Engineer: The target is the exodeoxyribonuclease 7 small subunit from Actinomycetes.

Target sequence: MTNAGTDDANADVREFGYERARDELVNVVKMLEQGGLDLDDSLQLWERGEALAQRCEEHLAGARERVEQALSLTDDEDEDDEYEDEDED

Starting nanobody, numbered sequentially: QVQLQESGGGLVQAGGSLRLSCAASGSTSSIKLMGWYRQAPGKEREFVAGINSGGSTNYADSVKGRFTISRDNAKNTVYLQMNSLKPEDTAVYYCAVGFIQGSRRLLRQPLAYSYWGQGTQVTVSS

Predicted structure:
Amino acid sequence: MTNAGTDDANADVREFGYERARDELVNVVKMLEQGGLDLDDSLQLWERGEALAQRCEEHLAGARERVEQALSLTDDEDEDDEYEDEDED
Amino acid sequence: QVQLQESGGGLVQAGGSLRLSCAASGSTSSIKLMGWYRQAPGKEREFVAGINSGGSTNYADSVKGRFTISRDNAKNTVYLQMNSLKPEDTAVYYCAVGFIQGSRRLLRQPLAYSYWGQGTQVTVSS
């Protein structure tokens, strides 16, 4: 899945809360838009931005799940939700 | 989650020297960039010096040859040795750290720094 080599310069992003990940992502995007960086720095920023964006998505998915639970809608998987055994094809 | 504590500021006569220190604590193991900025009254904050994890440095032209940045990775501390101080060096000096891997060019980008110190006053009297 991840194919980071022996060093993962962006491993710290896994510990970020939503606001920090969002704010750093905004800064990465601004730096990329300004230009003036060499290719290596631009690639490092792109990889950082991708990690930050994924982290933001993880938080938003978690928040969506909590909102759905707080709305207290009945779970579609009631205990009487029996799987029909599928016949072999 | 990183706290920065600056020290070493104060009042000094022109021609004198000061050494600023900034110790980082908290989640410090991934710090890549450490730098110093300054802001004089009525002016915008400006880059002074930066150093990356590989030891590459960058300096503003106005301080080159007079200031030396260094870091101690074991202590997560960055230093700014300021020699031959001039009244024009009077400012609040801010320590900053960042987590983005990059070359010495990235050191000049204030957006690359995620945490900033509270600042320490340096006043150079004539």

Analyst: All structures and effects on binding here come from calculation rather than experiment.

Engineer: What does S30R, in the nanobody's CDR1, do?

Analyst: It is predicted to weaken binding. Serine rests against target D12, whereas arginine only grazes A11 and D12. A positive charge beside an aspartate looks attractive, but no salt bridge forms, so the compact serine probably fits better. The starting design remains the parent.

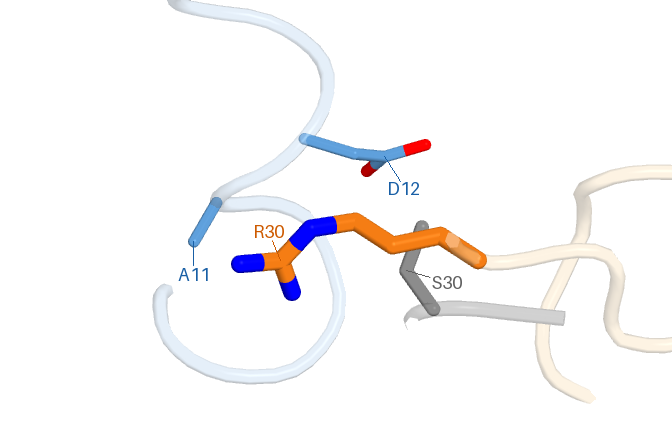
S30R beside target A11 and D12, with the old side chain gray, the new one orange and target residues blue. Only one of the repeated predictions is pictured each time, with dashes for its possible hydrogen bonds; the description keeps to bonds found in a majority of the models.

Engineer: How about F99L+G102E in CDR3?

Analyst: The calculation strongly disfavors it. In the parent, F99 lightly brushes target A9, D12, R20, E24 and R48, and G102 skims target D41. The mutant cannot be placed reliably on the target, so neither substitution can be singled out.

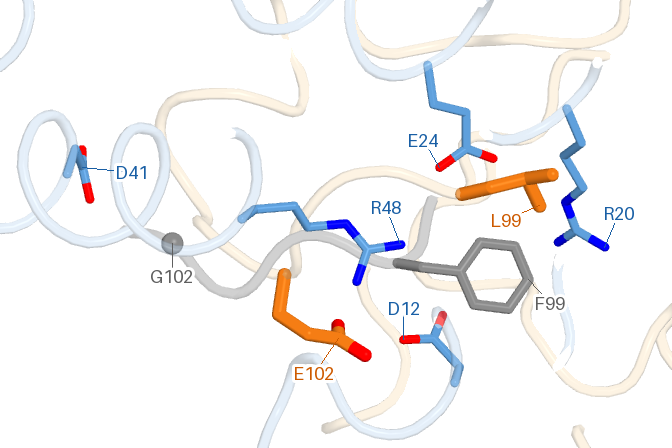
F99L+G102E with target D12, R20, E24, D41 and R48.

Engineer: And S114F, further along CDR3?

Analyst: That is expected to help. Serine's hydrogen bond to target E24 gives way to a ring lying against R20, D23 and E24, and binder F99 also settles against target R20. Charged side chains have carbon stems, and covering them plausibly outweighs the lost bond. The S114F mutant becomes the parent.

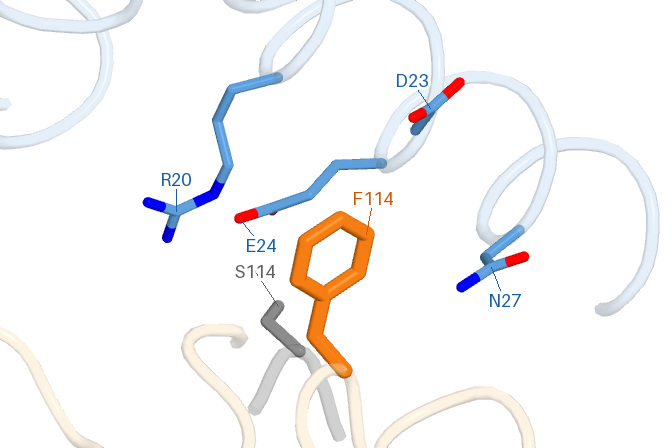
S114F with target R20, D23, E24 and N27.

Engineer: What happens with F99M in CDR3?

Analyst: Predicted binding weakens sharply. In this parent, F99 leans on target R20 and makes a backbone hydrogen bond to target R48. With methionine, no dependable binding geometry emerges. The rigid ring may brace the loop in a way a flexible chain cannot, and F99 stays.

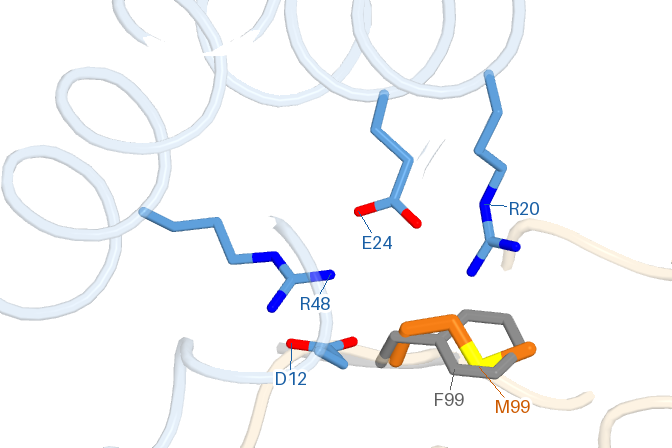
F99M overlaid on the parent's pose, with target D12, R20, E24 and R48.

Engineer: What about I100Y+G102S, both in CDR3?

Analyst: The pair is expected to hurt badly. The parent's I100 nestles against target L45 and R48, while G102 lies at the edge of target D41. Tyrosine might be too bulky for isoleucine's place, but the mutant's pose is uncertain and serine could share the blame.

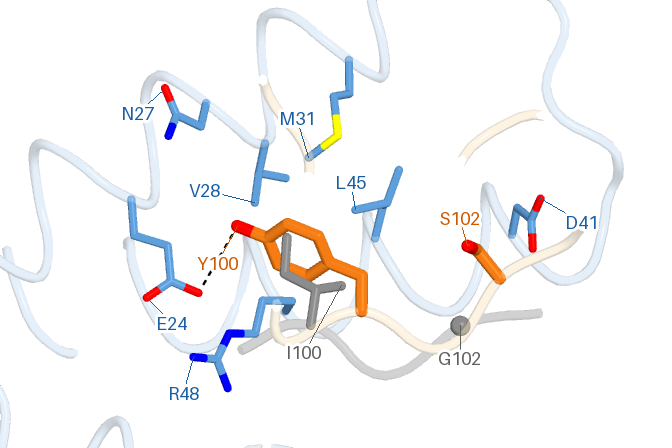
I100Y+G102S with target E24, N27, V28, M31, D41, L45 and R48.

Engineer: How does G102A+L106P fare in the same loop?

Analyst: It is predicted to be harmless, with no clear gain. Alanine keeps glycine's faint contact with target D41 and brushes Q44. Proline sits against target D41, where leucine only skimmed M31 and D41. Binder I100 gains contact with target M31, and binder Q101 with target Q44. These extra contacts bring no evident benefit, so the parent is unchanged.

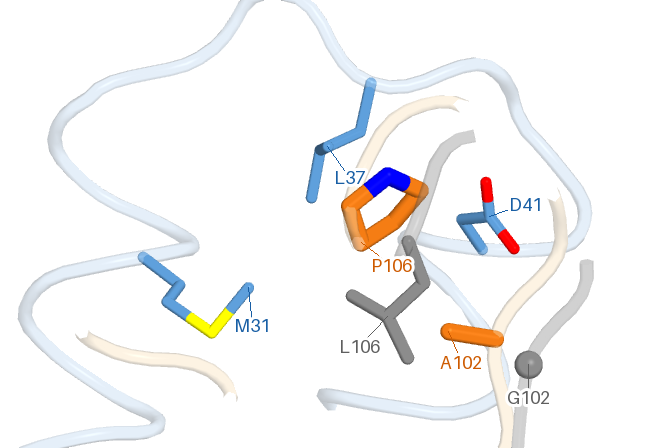
G102A+L106P with target M31, L37 and D41.

Engineer: And G102F by itself?

Analyst: The calculation disfavors it. Unlike glycine, the ring presses against target M31, D41 and L45. Binder L106 also meets target D41, and binder Q109 hydrogen-bonds to target Q34. However, binder I100 loses target L45 and binder A112 loses target M31. The ring seems to compete for hydrophobic surface that its neighbors already cover.

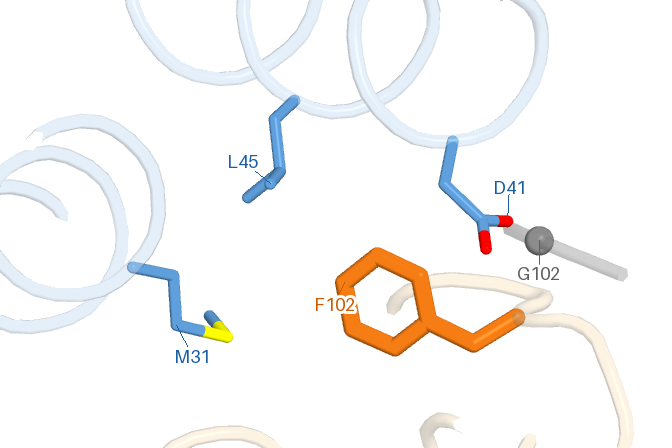
G102F with target M31, D41 and L45.

Engineer: What comes of I100L+L106Q in CDR3?

Analyst: It is predicted to be very harmful. The parent has I100 against target L45 and R48, and L106 loosely beside target M31 and D41. One substitution moves a side-chain branch and the other adds polarity, but without a trustworthy pose, the contacts cannot say which matters.

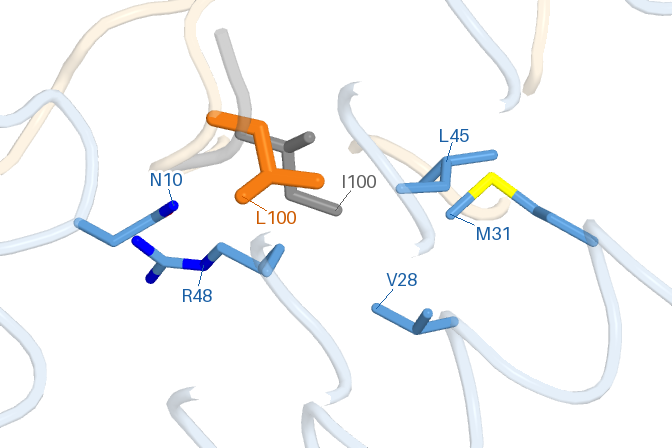
I100L overlaid on the parent's pose, with target N10, V28, M31, L45 and R48.

Engineer: Suppose two CDR3 aromatics change, with F99Y+Y115L?

Analyst: That is expected to hurt a great deal. Tyrosine at 99 has only glancing contacts with target D12, R20, E24 and R48, losing the packing on R20 and the backbone bond to R48. Binder Y115 also rested on target R20, while leucine finds no lasting contact. Uncovering R20 is a plausible cause, though the two effects cannot be separated.

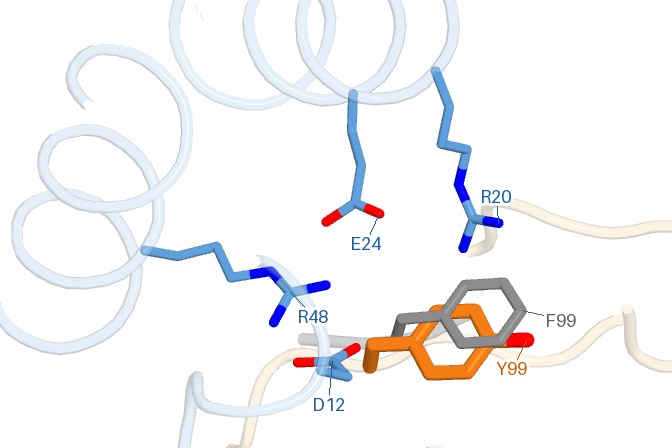
F99Y with target D12, R20, E24 and R48.

Engineer: What does K32L do in CDR1?

Analyst: It is predicted to weaken binding. Lysine and leucine both just graze target A9, and binder Q101 gains contact with target Q44, so the contacts do not explain the loss. Removing a positive charge near such an acidic target might contribute.

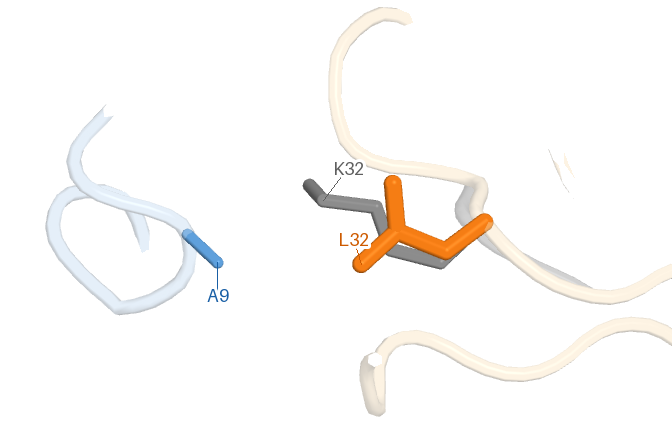
K32L beside target A9.

Engineer: How about S30Y+L111T, spanning CDR1 and CDR3?

Analyst: This mutant is heavily disfavored by the calculation. Tyrosine lies against target A11 and D12 but lacks the hydrogen bond that serine makes to D12 in this parent. Binder L111 spans target N27, K30 and M31, while the shorter threonine misses K30. Either loss could matter.

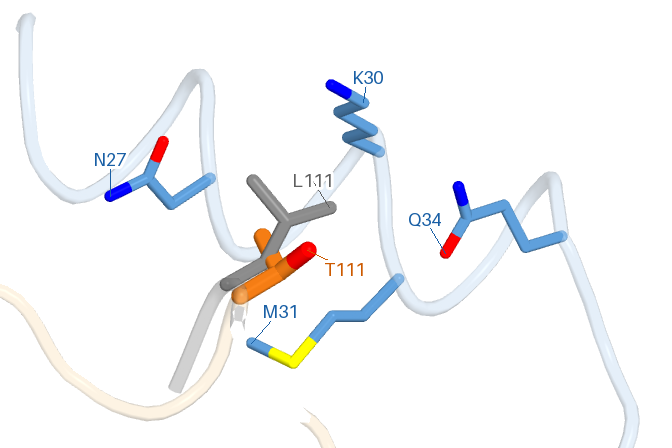
L111T with target N27, K30, M31 and Q34.

Engineer: And L111G alone?

Analyst: It is expected to hurt. Glycine leaves only faint contact with target N27 and M31 and none with K30. Binder L106 picks up target L45, apparently without compensating. This suggests that leucine's nonpolar bulk is useful against this stretch of target helix.

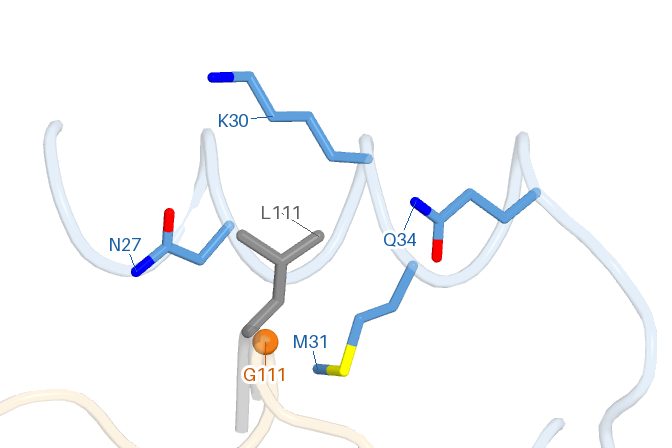
L111G with target N27, K30, M31 and Q34.

Engineer: What is the effect of S103N+A112W in CDR3?

Analyst: Binding is predicted to be much weaker. The parent's S103 hydrogen-bonds to target D41 through both backbone and side chain, and A112 tucks against target M31. The mutant has no convincing bound arrangement. Tryptophan may overfill alanine's space, or asparagine may disturb the bonds to D41.

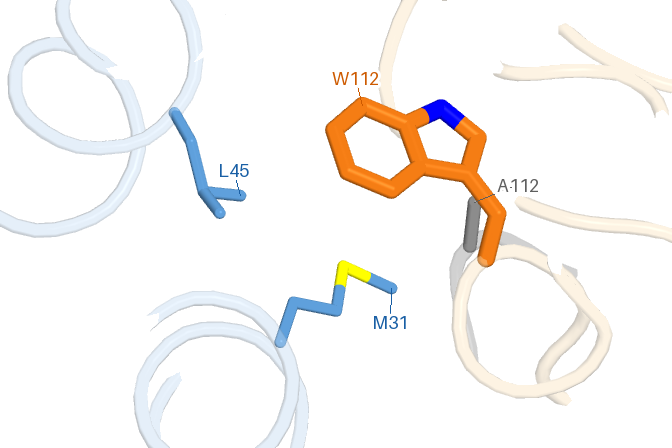
A112W with target M31 and L45.

Engineer: What about I100L+R105G, also in CDR3?

Analyst: It is predicted to be harmful. Leucine keeps isoleucine's contacts with target L45 and R48 and adds M31. Binder R105 lightly touched target G36, L37, D38 and D41, whereas glycine brushes only D41. Lost charge near two aspartates or a floppier loop could be responsible, but leucine is not ruled out.

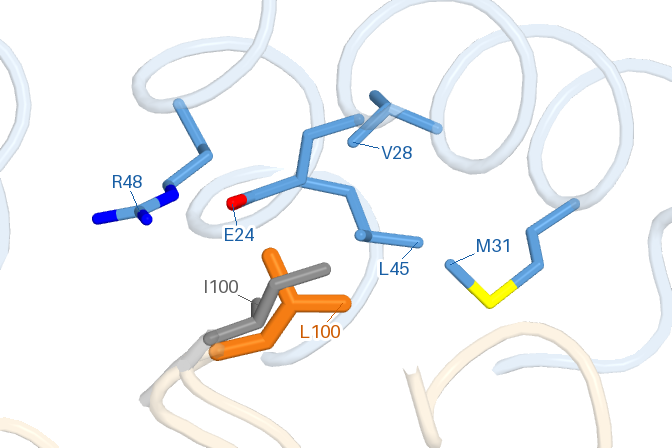
I100L with target E24, V28, M31, L45 and R48.

Engineer: How does Q101H+F114M fare in that loop?

Analyst: The calculation disfavors it. Histidine contacts target Q44 in place of glutamine's partner, A9. Methionine retains target D23 and E24 but loses the ring's contact with R20. That fits a preference for aromatic cover on R20, although the histidine may also cost something.

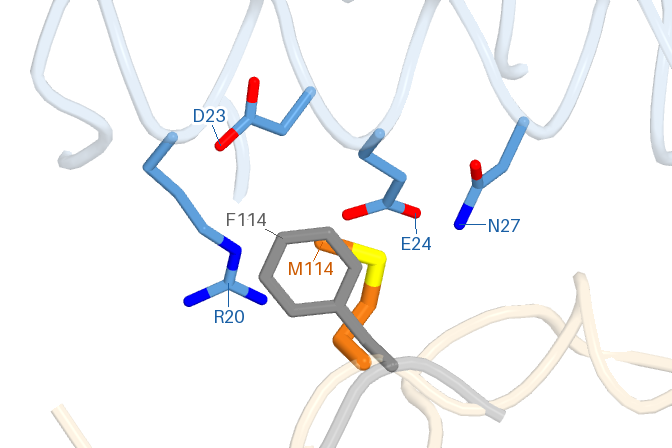
F114M with target R20, D23, E24 and N27.

Engineer: And Q101R+S103G in CDR3?

Analyst: The pair is predicted to strengthen binding. Arginine keeps the contact with target A9, adds Q44 and forms a salt bridge with D7. Glycine gives up serine's side-chain hydrogen bond to target D41 but preserves the backbone one, and binder L106 now meets target L45. The salt bridge is a likely contributor, though neither substitution appears alone. Both carry forward into the parent.

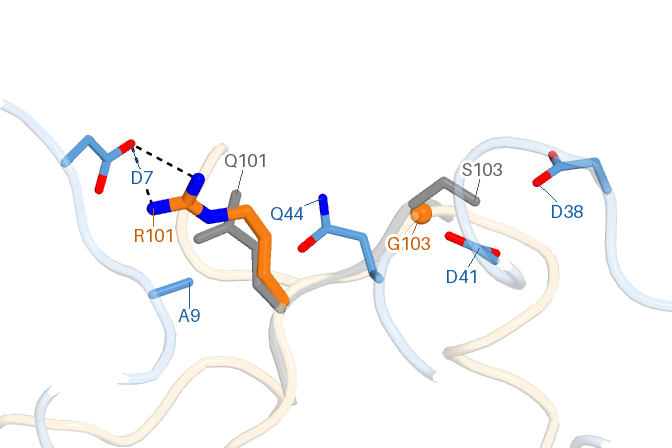
Q101R+S103G with target D7, A9, D38, D41 and Q44.

Engineer: What does S30R+I100L do, across CDR1 and CDR3?

Analyst: It is expected to hurt severely. The pose shifts, with R30 trading serine's hold on target D12 for a salt bridge to D7 and contact with A9. Leucine keeps target L45 but exchanges R48 for M31 and Q44. Binder R101 and G102 gain backbone bonds to target D41, and binder L106 reaches target L37. Meanwhile, binder F99 loses its bond to target R48, and R101 leaves target A9 and Q44. The new contacts seem a poor trade for the old arrangement.

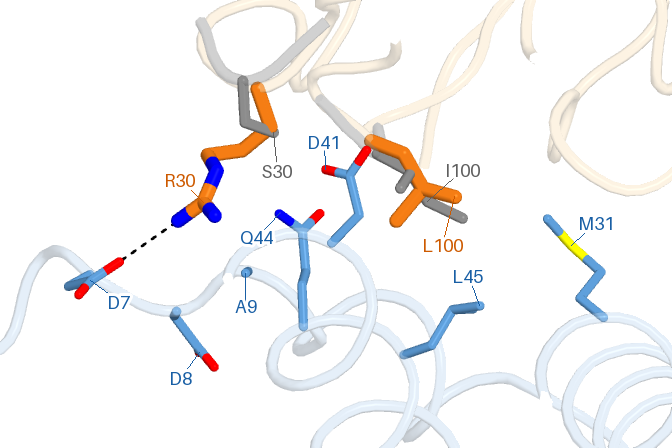
S30R+I100L, with the parent overlaid on the new pose, beside target D7, D8, A9, M31, D41, Q44 and L45.

Engineer: Which design comes out best overall?

Analyst: The one carrying Q101R+S103G+F114 in place of S114, that is, Q101R+S103G+S114F. The calculation strongly favors it over the start and models its interface with confidence.

Its sequence: QVQLQESGGGLVQAGGSLRLSCAASGSTSSIKLMGWYRQAPGKEREFVAGINSGGSTNYADSVKGRFTISRDNAKNTVYLQMNSLKPEDTAVYYCAVGFIRGGRRLLRQPLAYFYWGQGTQVTVSS

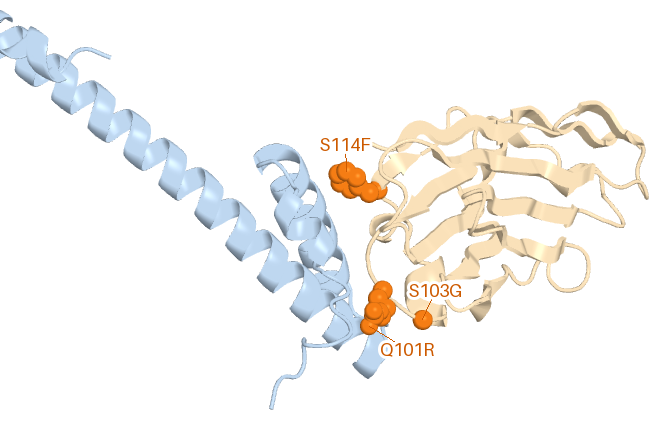
The whole final complex, with the target pale blue, the binder pale orange and the substitutions Q101R+S103G+S114F as orange spheres.

Engineer: So what does this target want from a binder?

Analyst: The predictions favor an interface carried mostly by CDR3, with nonpolar side chains laid along the target's helices. Aromatic F114 and Y115 cover target R20, with F114 extending over D23 and E24. Binder L111 spans target N27, K30 and M31, small A112 sits beside M31, and branched I100 meets target L45 and R48. Phenylalanine is preferred at binder position 99, whose backbone bonds to target R48.

Around that core, they favor small, polar S30 at target D12, and R101 reaching target D7, paired with G103 keeping a backbone bond to target D41. Binder R105 also hydrogen-bonds to the backbone of target G36.

They argue against replacing F99, stripping the side chain from L111, putting leucine at binder position 32, or adding a large side chain at 30 or 102. Every mutant altering I100 is also disfavored, though each has a second substitution. A new contact or salt bridge is not expected to help on its own merits if it displaces contacts the binder already makes.